Side-chain preferences of a nanobody modelled against TrbC

The binder covered a surface made of helices and neighbouring loops, where aromatic and aliphatic side chains lay among several charged ones. That surface belonged to TrbC, a type-F conjugative transfer system pilin assembly protein from Glaesserella parasuis, and the binder was a nanobody (VHH) of 112 residues. All structures and outcomes were computed, and none was measured by experiment.

Target sequence: MSSSVYAKEFKATEPLNLSENEMAYFVSFSIPEQQIVTLIKAAERRNIPIYLNGLVKNDMGATAKAILYLAQKYDIKGVLVDPVRFQHYGINAVPALVKKCGDKFDLVVGNVDIDYALELIRTEGDCK

Starting binder sequence: EVQLVESGGGLVQAGGSLRLSCVASGITIGDHFNAWYRQPPGNERDWVATIWSGFIDYADSVKGRFTVSRDNAKNTLYLQMNSLEPEDTATYYCWDEAAKIWGQGTLVTVSS

Co-folded model of the target and the binder:
Amino acid sequence: MSSSVYAKEFKATEPLNLSENEMAYFVSFSIPEQQIVTLIKAAERRNIPIYLNGLVKNDMGATAKAILYLAQKYDIKGVLVDPVRFQHYGINAVPALVKKCGDKFDLVVGNVDIDYALELIRTEGDCK
Amino acid sequence: EVQLVESGGGLVQAGGSLRLSCVASGITIGDHFNAWYRQPPGNERDWVATIWSGFIDYADSVKGRFTVSRDNAKNTLYLQMNSLEPEDTATYYCWDEAAKIWGQGTLVTVSS
């Protein structure tokens, strides 16, 4: 089990270079198709990068095909597979919104409106 | 308790057919990302087929011979296997991505 504390201490020598400030929205294939599409489009409209945890690790082809299916059917453009970001932020349930500021981040888990999640971070979080 | 239970395996001659079932309890799988995998003797677990709401996909080795489907009223995932070959011999497992669980498997043996 990797933790966000581990990743917060990393500097330029780690393969994954995270910006000092980022927002990230996390989804996975555990979410039913119509629901995941709604969530991805909500994040796209707000220019928030969207990250998937892929399918079972032994089938990179099936993961790519599922992403292509979503892109072609729903005109989804900005979805990336990034299990390292899932590990870095300790994402154990989806959907999840992360807002990072320096060595800290706020995490909102669950199917909540993104604008509401951002307002919660603004009023109660560390990364206002 | 959330469980997936496979059944329908057995001994079949090459060229034959079998239908595997995977009954879910403790969850409703209706629109989940579900999959079939198989583990040949002495080998790792390989992907066979995937079903999501509007997305169905197959490994190249079974395409055209196997059909995945789901009966939501019975909360059951199926794998229809036709034109079976000895290379299809394996323990077959179902998977639910939402619950992150495997079934315990059902053995399929295809004799020449």

Residues were numbered sequentially along each chain, not by an antibody scheme. In the binder's second complementarity-determining region (CDR2), W52 lay against target F29, P32, E33, I36 and L70, while F55 and D57 faced the target helix bearing K65. CDR1 and CDR3 met the target loops around F29 and L55, and framework Y37 and W47 reached target V56, D59 and A62. Each variant was made from the baseline, meaning the best design so far, and compared with it. Edits were carried forward only where stated.

Variant 1 combined D31→F and G54→K. Binder D31 had rested on target P32, and the G54 backbone had hydrogen-bonded to target E33 and Y69. The result was predicted to be a far looser binder than the baseline. No reliable arrangement of the complex emerged, so crowding by the two larger side chains was only a possible explanation.

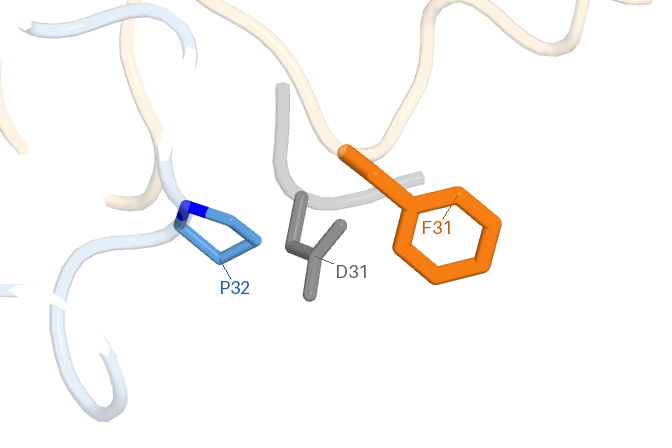
Binder D31→F beside target P32, with the old side chain in gray, the new one in orange and the target in blue. Only one of the repeated predictions is pictured each time, with dashes for its possible hydrogen bonds; the text goes by what most predictions agree on, which may be fewer bonds.

Variant 2 carried G54→S and F55→I, the latter replacing a ring that lay along target K65, A66 and Y69. These edits were predicted to leave binding about unchanged. I55 kept the same partners, whereas S54 lost the glycine's hydrogen bonds and only grazed target Y69. The binder shifted, bringing its H32 onto target S30 and P32 and forming a backbone hydrogen bond between its F33 and target F29. Those gains may have offset the losses, which included the contacts of binder D31 and W52 with target P32.

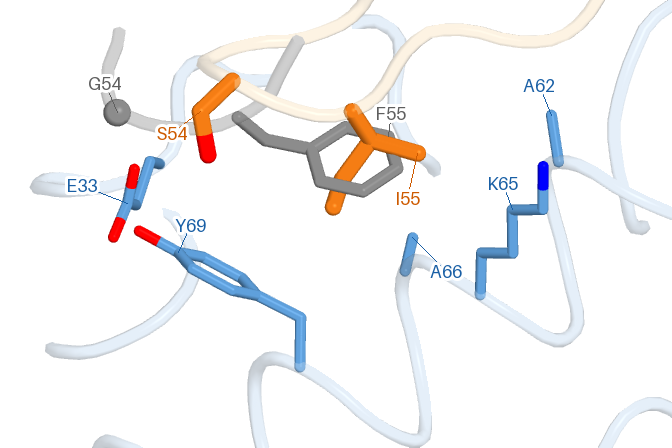
Binder F55→I and G54→S with target E33, A62, K65, A66 and Y69.

Variant 3 introduced D31→G, beside target P32, and E97→G, where the CDR3 glutamate had leaned on target F29 and S30. Its computed binding was far weaker than that of the baseline. The binder could not be placed with confidence. The glycines removed side-chain contacts and may also have made both loops too flexible.

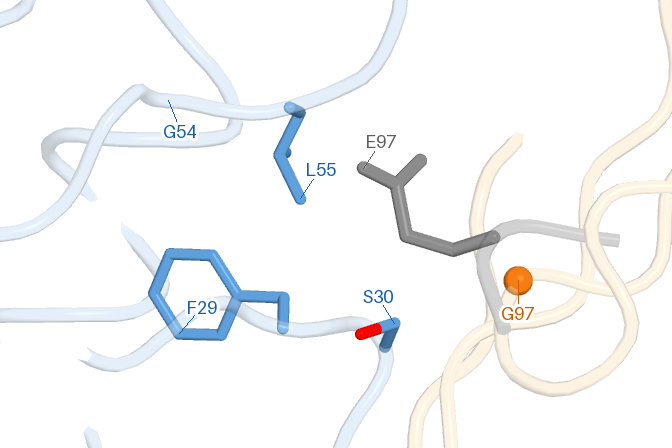
Binder E97→G with target F29, S30, G54 and L55.

Variant 4 paired D31→E, at the contact with target P32, and F55→E, at the contact with target K65, A66 and Y69. This binder was a much weaker predicted hit than the baseline, and its position was uncertain. A carboxylate was plausibly a poor substitute for a ring on the largely nonpolar face of target A66 and Y69, even with a lysine nearby.

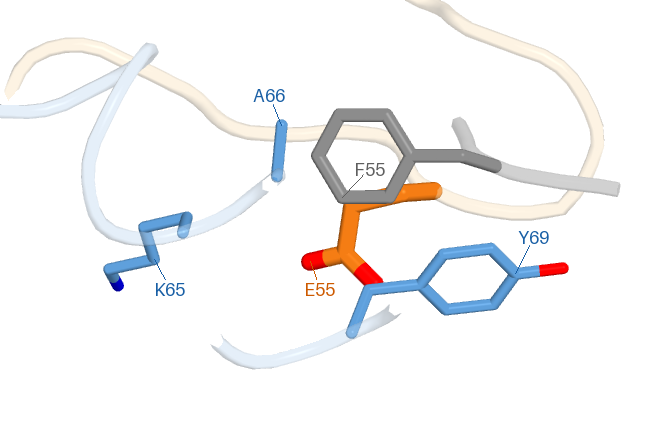
Binder F55→E with target K65, A66 and Y69.

Variant 5 made the edits D31→P and S53→F, at residues that had touched target P32 and E33, respectively. So edited, the binder was expected to bind much less strongly. No dependable contacts were available to explain this, although proline might have distorted CDR1 and phenylalanine might have crowded the target glutamate.

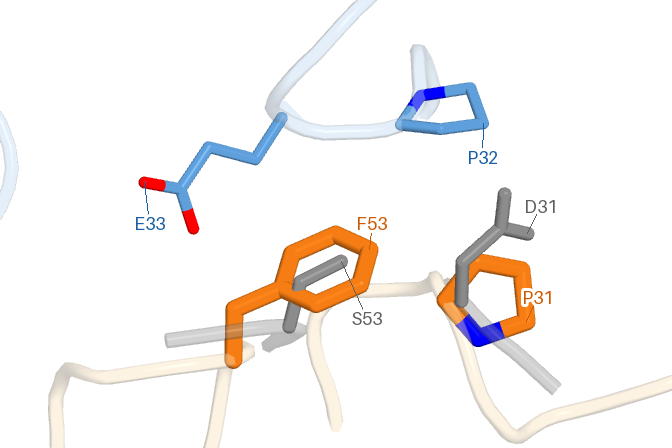
Binder S53→F and D31→P with target P32 and E33.

Variant 6 contained F55→R and A98→P. The phenylalanine had covered target K65, A66 and Y69, and the alanine had touched target S30. The resulting binder was modelled as far looser than the baseline, with no well-defined complex. Arginine may have been repelled by target K65, or proline may have bent CDR3 unfavorably.

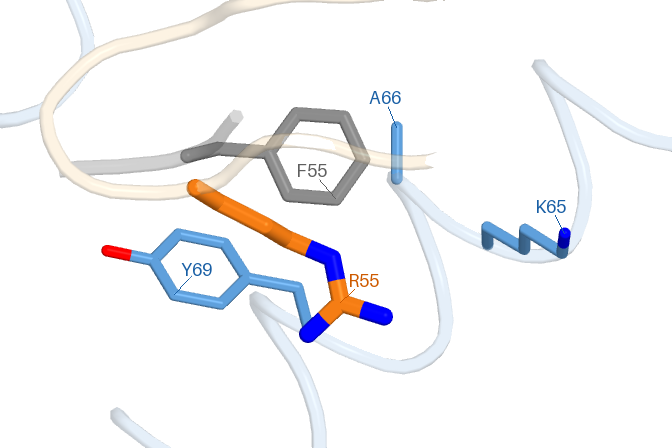
Binder F55→R with target K65, A66 and Y69.

Variant 7 replaced two aspartates through D31→N and D57→Y. The former had contacted target P32, and the latter had formed a salt bridge with target K65. The computation predicted that binding would weaken greatly, and it gave no trustworthy placement. Loss of the charge pair was a reasonable explanation, but could not be separated from the effect of D31→N.

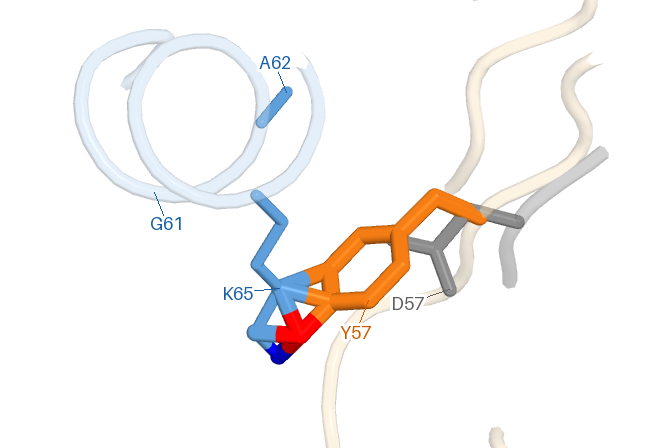
Binder D57→Y with target G61, A62 and K65.

Variant 8 joined F33→G, which removed a ring from target F29 and L55, to F55→Y, which added a hydroxyl to the ring on target K65, A66 and Y69. Its predicted binding was weaker than the baseline's. Y55 kept those contacts and hydrogen-bonded to the backbone of target A62, and G33 bonded backbone to backbone with target F29. The new bonds apparently did not repay the lost packing, which extended to binder W47, D57 and A98.

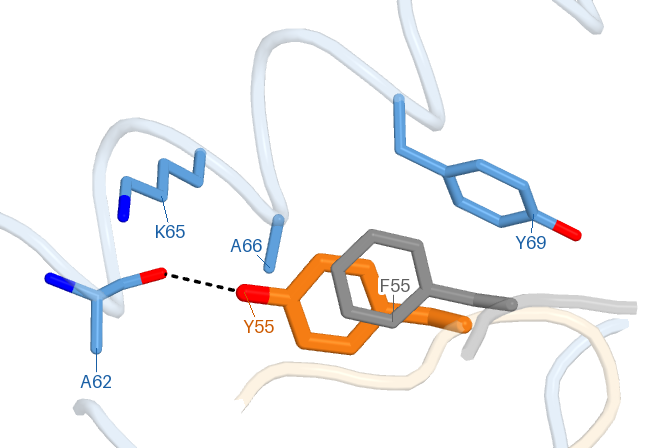
Binder F55→Y with target A62, K65, A66 and Y69.

Variant 9 comprised F33→Y, W52→S and A98→N. F33 had met target F29 and L55, W52 had spanned target F29, P32, E33, I36 and L70, and A98 had met target S30. It was a far weaker computed hit than the baseline and found no convincing position. Serine could not fill the space of an indole, which made W52→S a likely but unproven cause.

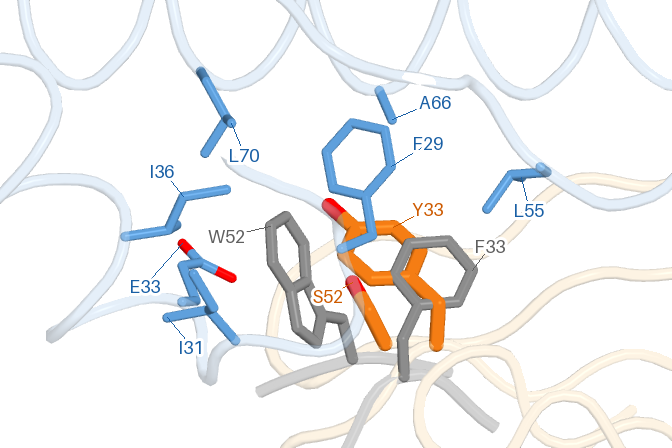
Binder W52→S and F33→Y with target F29, I31, E33, I36, L55, A66 and L70.

Variant 10 brought together F55→G, D57→P and E97→D. The old residues had supplied, in turn, packing on the target helix from K65 to Y69, the salt bridge to target K65, and contact with target F29 and S30. With these edits the binder was predicted to hold the target far less strongly. Its placement was unreliable, perhaps because it had lost both a nonpolar and a charged contact on the same helix.

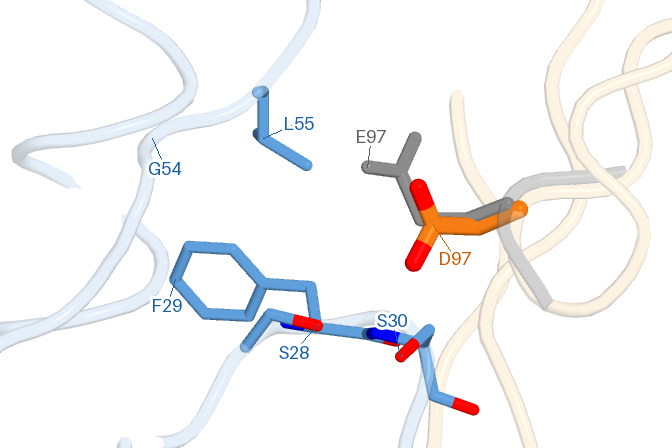
Binder E97→D, overlaid on the baseline complex, with target S28, F29, S30, G54 and L55.

Variant 11 tested D31→W, next to target P32, with G54→K, where the backbone had bonded to target E33 and Y69. The product was a far looser predicted binder than the baseline and could not be positioned reliably. As in variant 1, lysine at binder position 54 accompanied an aromatic residue at 31, so either could have been responsible.

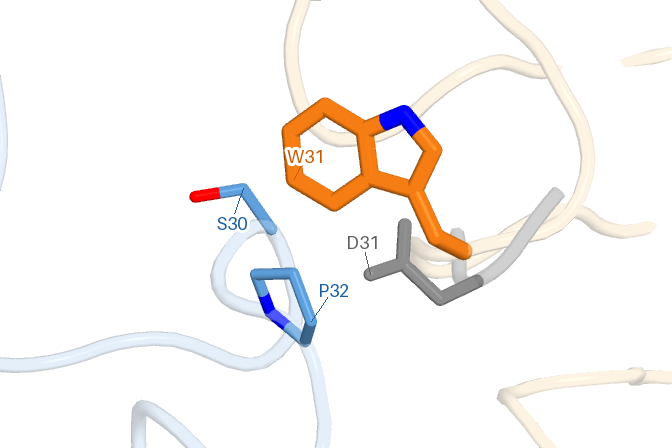
Binder D31→W with target S30 and P32.

Variant 12 carried F55→L and Y58→V. F55 had lain on target K65, A66 and Y69, whereas Y58 had only brushed target K65. The pair was predicted to strengthen binding, and both edits entered the baseline. Binder L55 sat on target A66 and Y69 and made a backbone hydrogen bond to that tyrosine. Target K65 gained a hydrogen bond to the binder's V58 backbone, a salt bridge with framework D60 and contact with framework W47, although it no longer packed against binder D57. Binder W47 also left target D59, and binder E97 reached target L55. The smaller side chains may together have let the binder settle around the lysine.

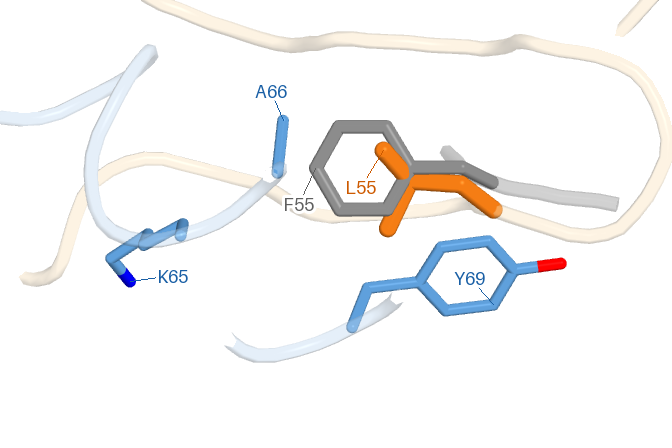
Binder F55→L with target K65, A66 and Y69.

Variant 13 introduced I29→F, F33→L and A59→L. Only F33 had been in steady contact, with target F29, L55 and A66. Modelled binding was stronger than that of the baseline, and all three edits were carried forward. L33 retained target F29 and L55, binder L59 grazed target K65, and the new phenylalanine made no lasting contact. Framework Y37 gained a hydrogen bond to the backbone of target V56. A subtle improvement in fit was plausible, but no single edit could be credited.

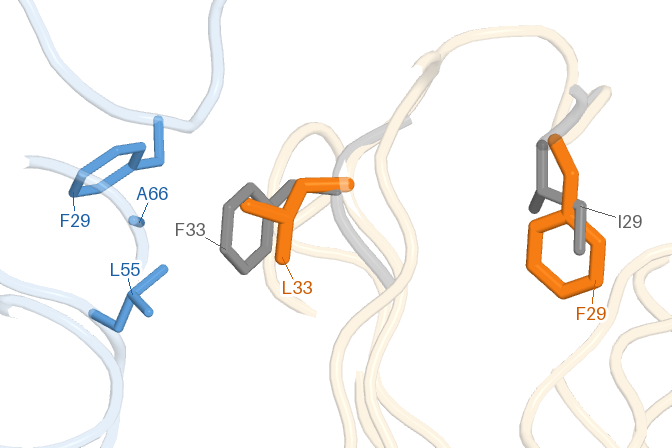
Binder F33→L and I29→F with target F29, L55 and A66.

Variant 14 combined G54→A, where the backbone had bonded to target E33, with L59→W, at a marginal contact with target K65. This binder was a far weaker predicted hit than the baseline. Neither new residue held a steady contact, and the binder moved. It gained hydrogen bonds to the backbone of target F29, but its D31 and W52 left target P32 and its W47 left target A62. Either the added methyl group or the bulky indole may have forced the move.

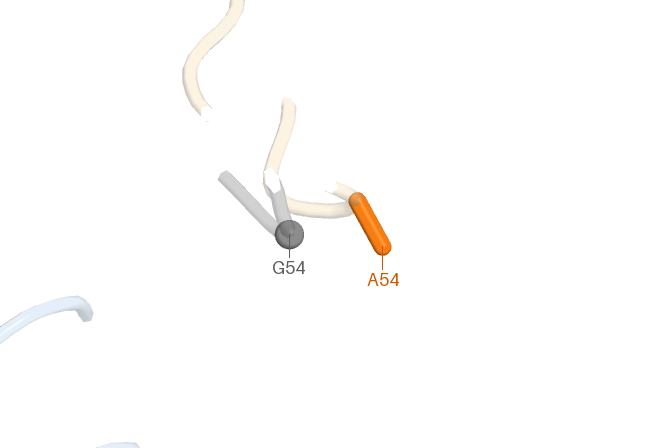
Binder G54→A, with the baseline binder overlaid on the variant complex and no target residue near enough to draw.

Variant 15 contained N34→L and S53→G. N34 had made no stable contact, whereas S53 had touched target E33 and hydrogen-bonded to it through the backbone. Edited in this way, the binder was expected to bind more strongly, and it became the baseline. L34 likewise made no stable contact and G53 scarcely reached target E33, so the contacts did not explain the gain. Glycine may have eased the CDR2 turn, or leucine may have improved packing within the binder.

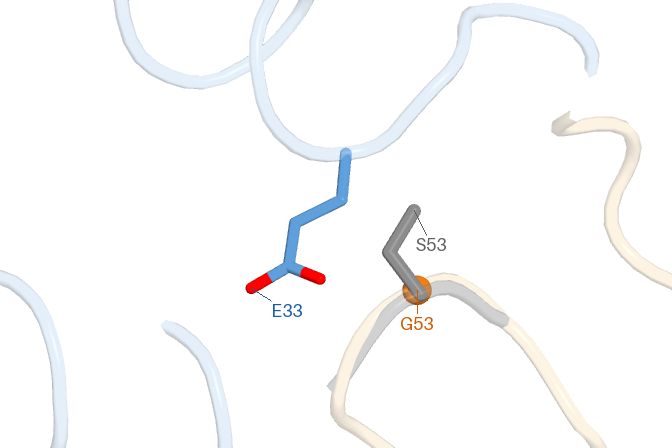
Binder S53→G with target E33.

Variant 16 paired D31→L, at target P32, with L33→R, where leucine had rested on target F29 and L55. The resulting binder was computed to be far looser than the baseline, and no credible complex was obtained. Placing a charge against two hydrophobic side chains was probably costly, although D31→L may have contributed.

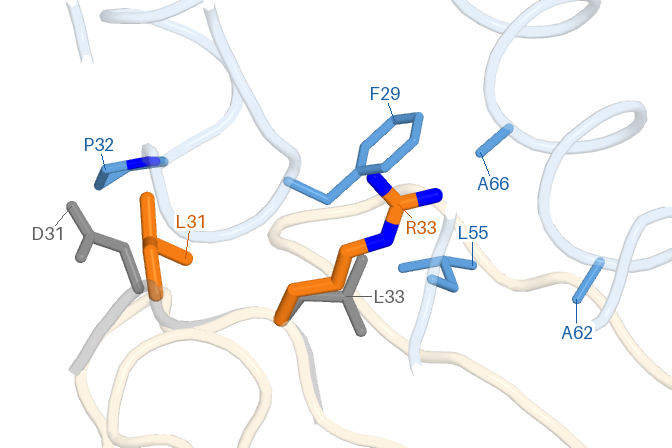
Binder D31→L and L33→R, overlaid on the baseline complex, with target F29, P32, L55, A62 and A66.

Variant 17 made the edits W52→N and A98→S. W52 had contacted target F29, P32, E33, I36 and L70 and by now also hydrogen-bonded to the backbone of target I31, while A98 had touched target S30. These edits were predicted to weaken binding severely, and they left the binder's position unresolved. As in variant 9, a small polar residue seemed unable to replace the indole, though binder A98 changed in both cases.

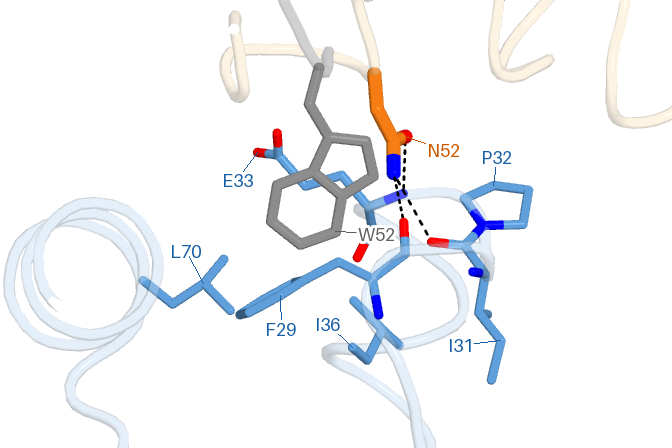
Binder W52→N with target F29, I31, P32, E33, I36 and L70.

Variant 18 restored two starting residues through G53→S and V58→Y. G53 had lightly touched target E33, and the V58 backbone had bonded to target K65. Its predicted binding was far weaker than that of the baseline. S53 hydrogen-bonded to target E33, but Y58 only skimmed target K65, which also lost its contact with binder W47. Binder W52 gained target Y69 while giving up target P32 and the bond to target I31. The added serine bond apparently mattered less than the seating of the two tryptophans.

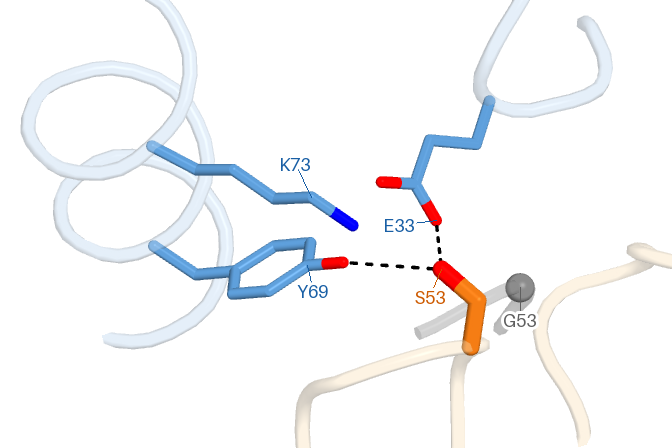
Binder G53→S with target E33, Y69 and K73.

Variant 19 carried D31→S, at the contact with target P32, and D57→E, at the salt bridge with target K65. It was a weaker modelled hit than the baseline. Both new residues kept the old interactions, so the contacts offered no explanation. The lost charge at binder position 31 or the longer, more flexible acid at 57 may have carried a cost.

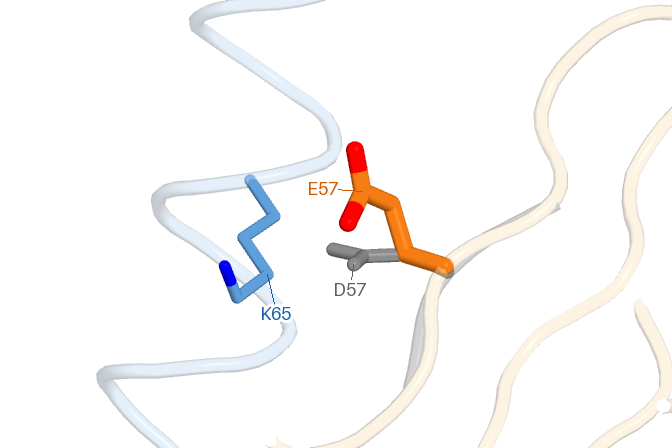
Binder D57→E with target K65.

The best design overall was variant 15, which carried I29→F, F33→L, N34→L, S53→G, F55→L, Y58→V and A59→L. It was predicted to bind far better than the starting design, and its interface was modelled with confidence.

Final binder sequence: EVQLVESGGGLVQAGGSLRLSCVASGITFGDHLLAWYRQPPGNERDWVATIWGGLIDVLDSVKGRFTVSRDNAKNTLYLQMNSLEPEDTATYYCWDEAAKIWGQGTLVTVSS

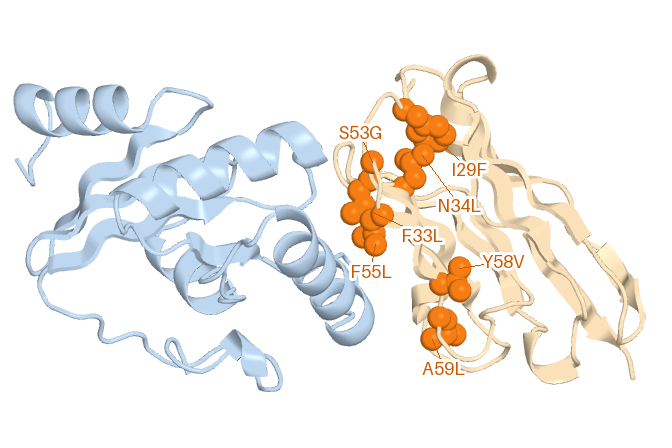
The whole final complex, with the target in pale blue, the binder in pale orange and the side chains that differ from the start as orange spheres.

Taken together, the predictions favored a hydrophobic centre, with binder W52 on the patch around target F29, I36 and L70, a leucine at binder position 33 against target F29 and L55, and another at binder position 55 against target A66 and Y69. They also favored surrounding target K65 with the binder's acidic D57 and D60, its V58 backbone and its W47 ring, and having glycine at binder positions 53 and 54 near target E33. At the edges, the preferred design kept D31 on target P32, E97 and A98 on the target loop bearing F29 and S30, and the aromatic Y37, W95 and W102 on target V56.

The predictions disfavored variants with a small polar residue at binder position 52, a charge or glycine at 33 or 55, a large side chain at 53 or 54, or a replacement for D31, D57, E97 or A98. Because every variant carried several edits, these preferences remained inferences about individual positions. Across the series, an added hydrogen bond was not enough to improve predicted binding when the packing of binder position 33 or 52 was disturbed by a lost side chain or by separation from target P32.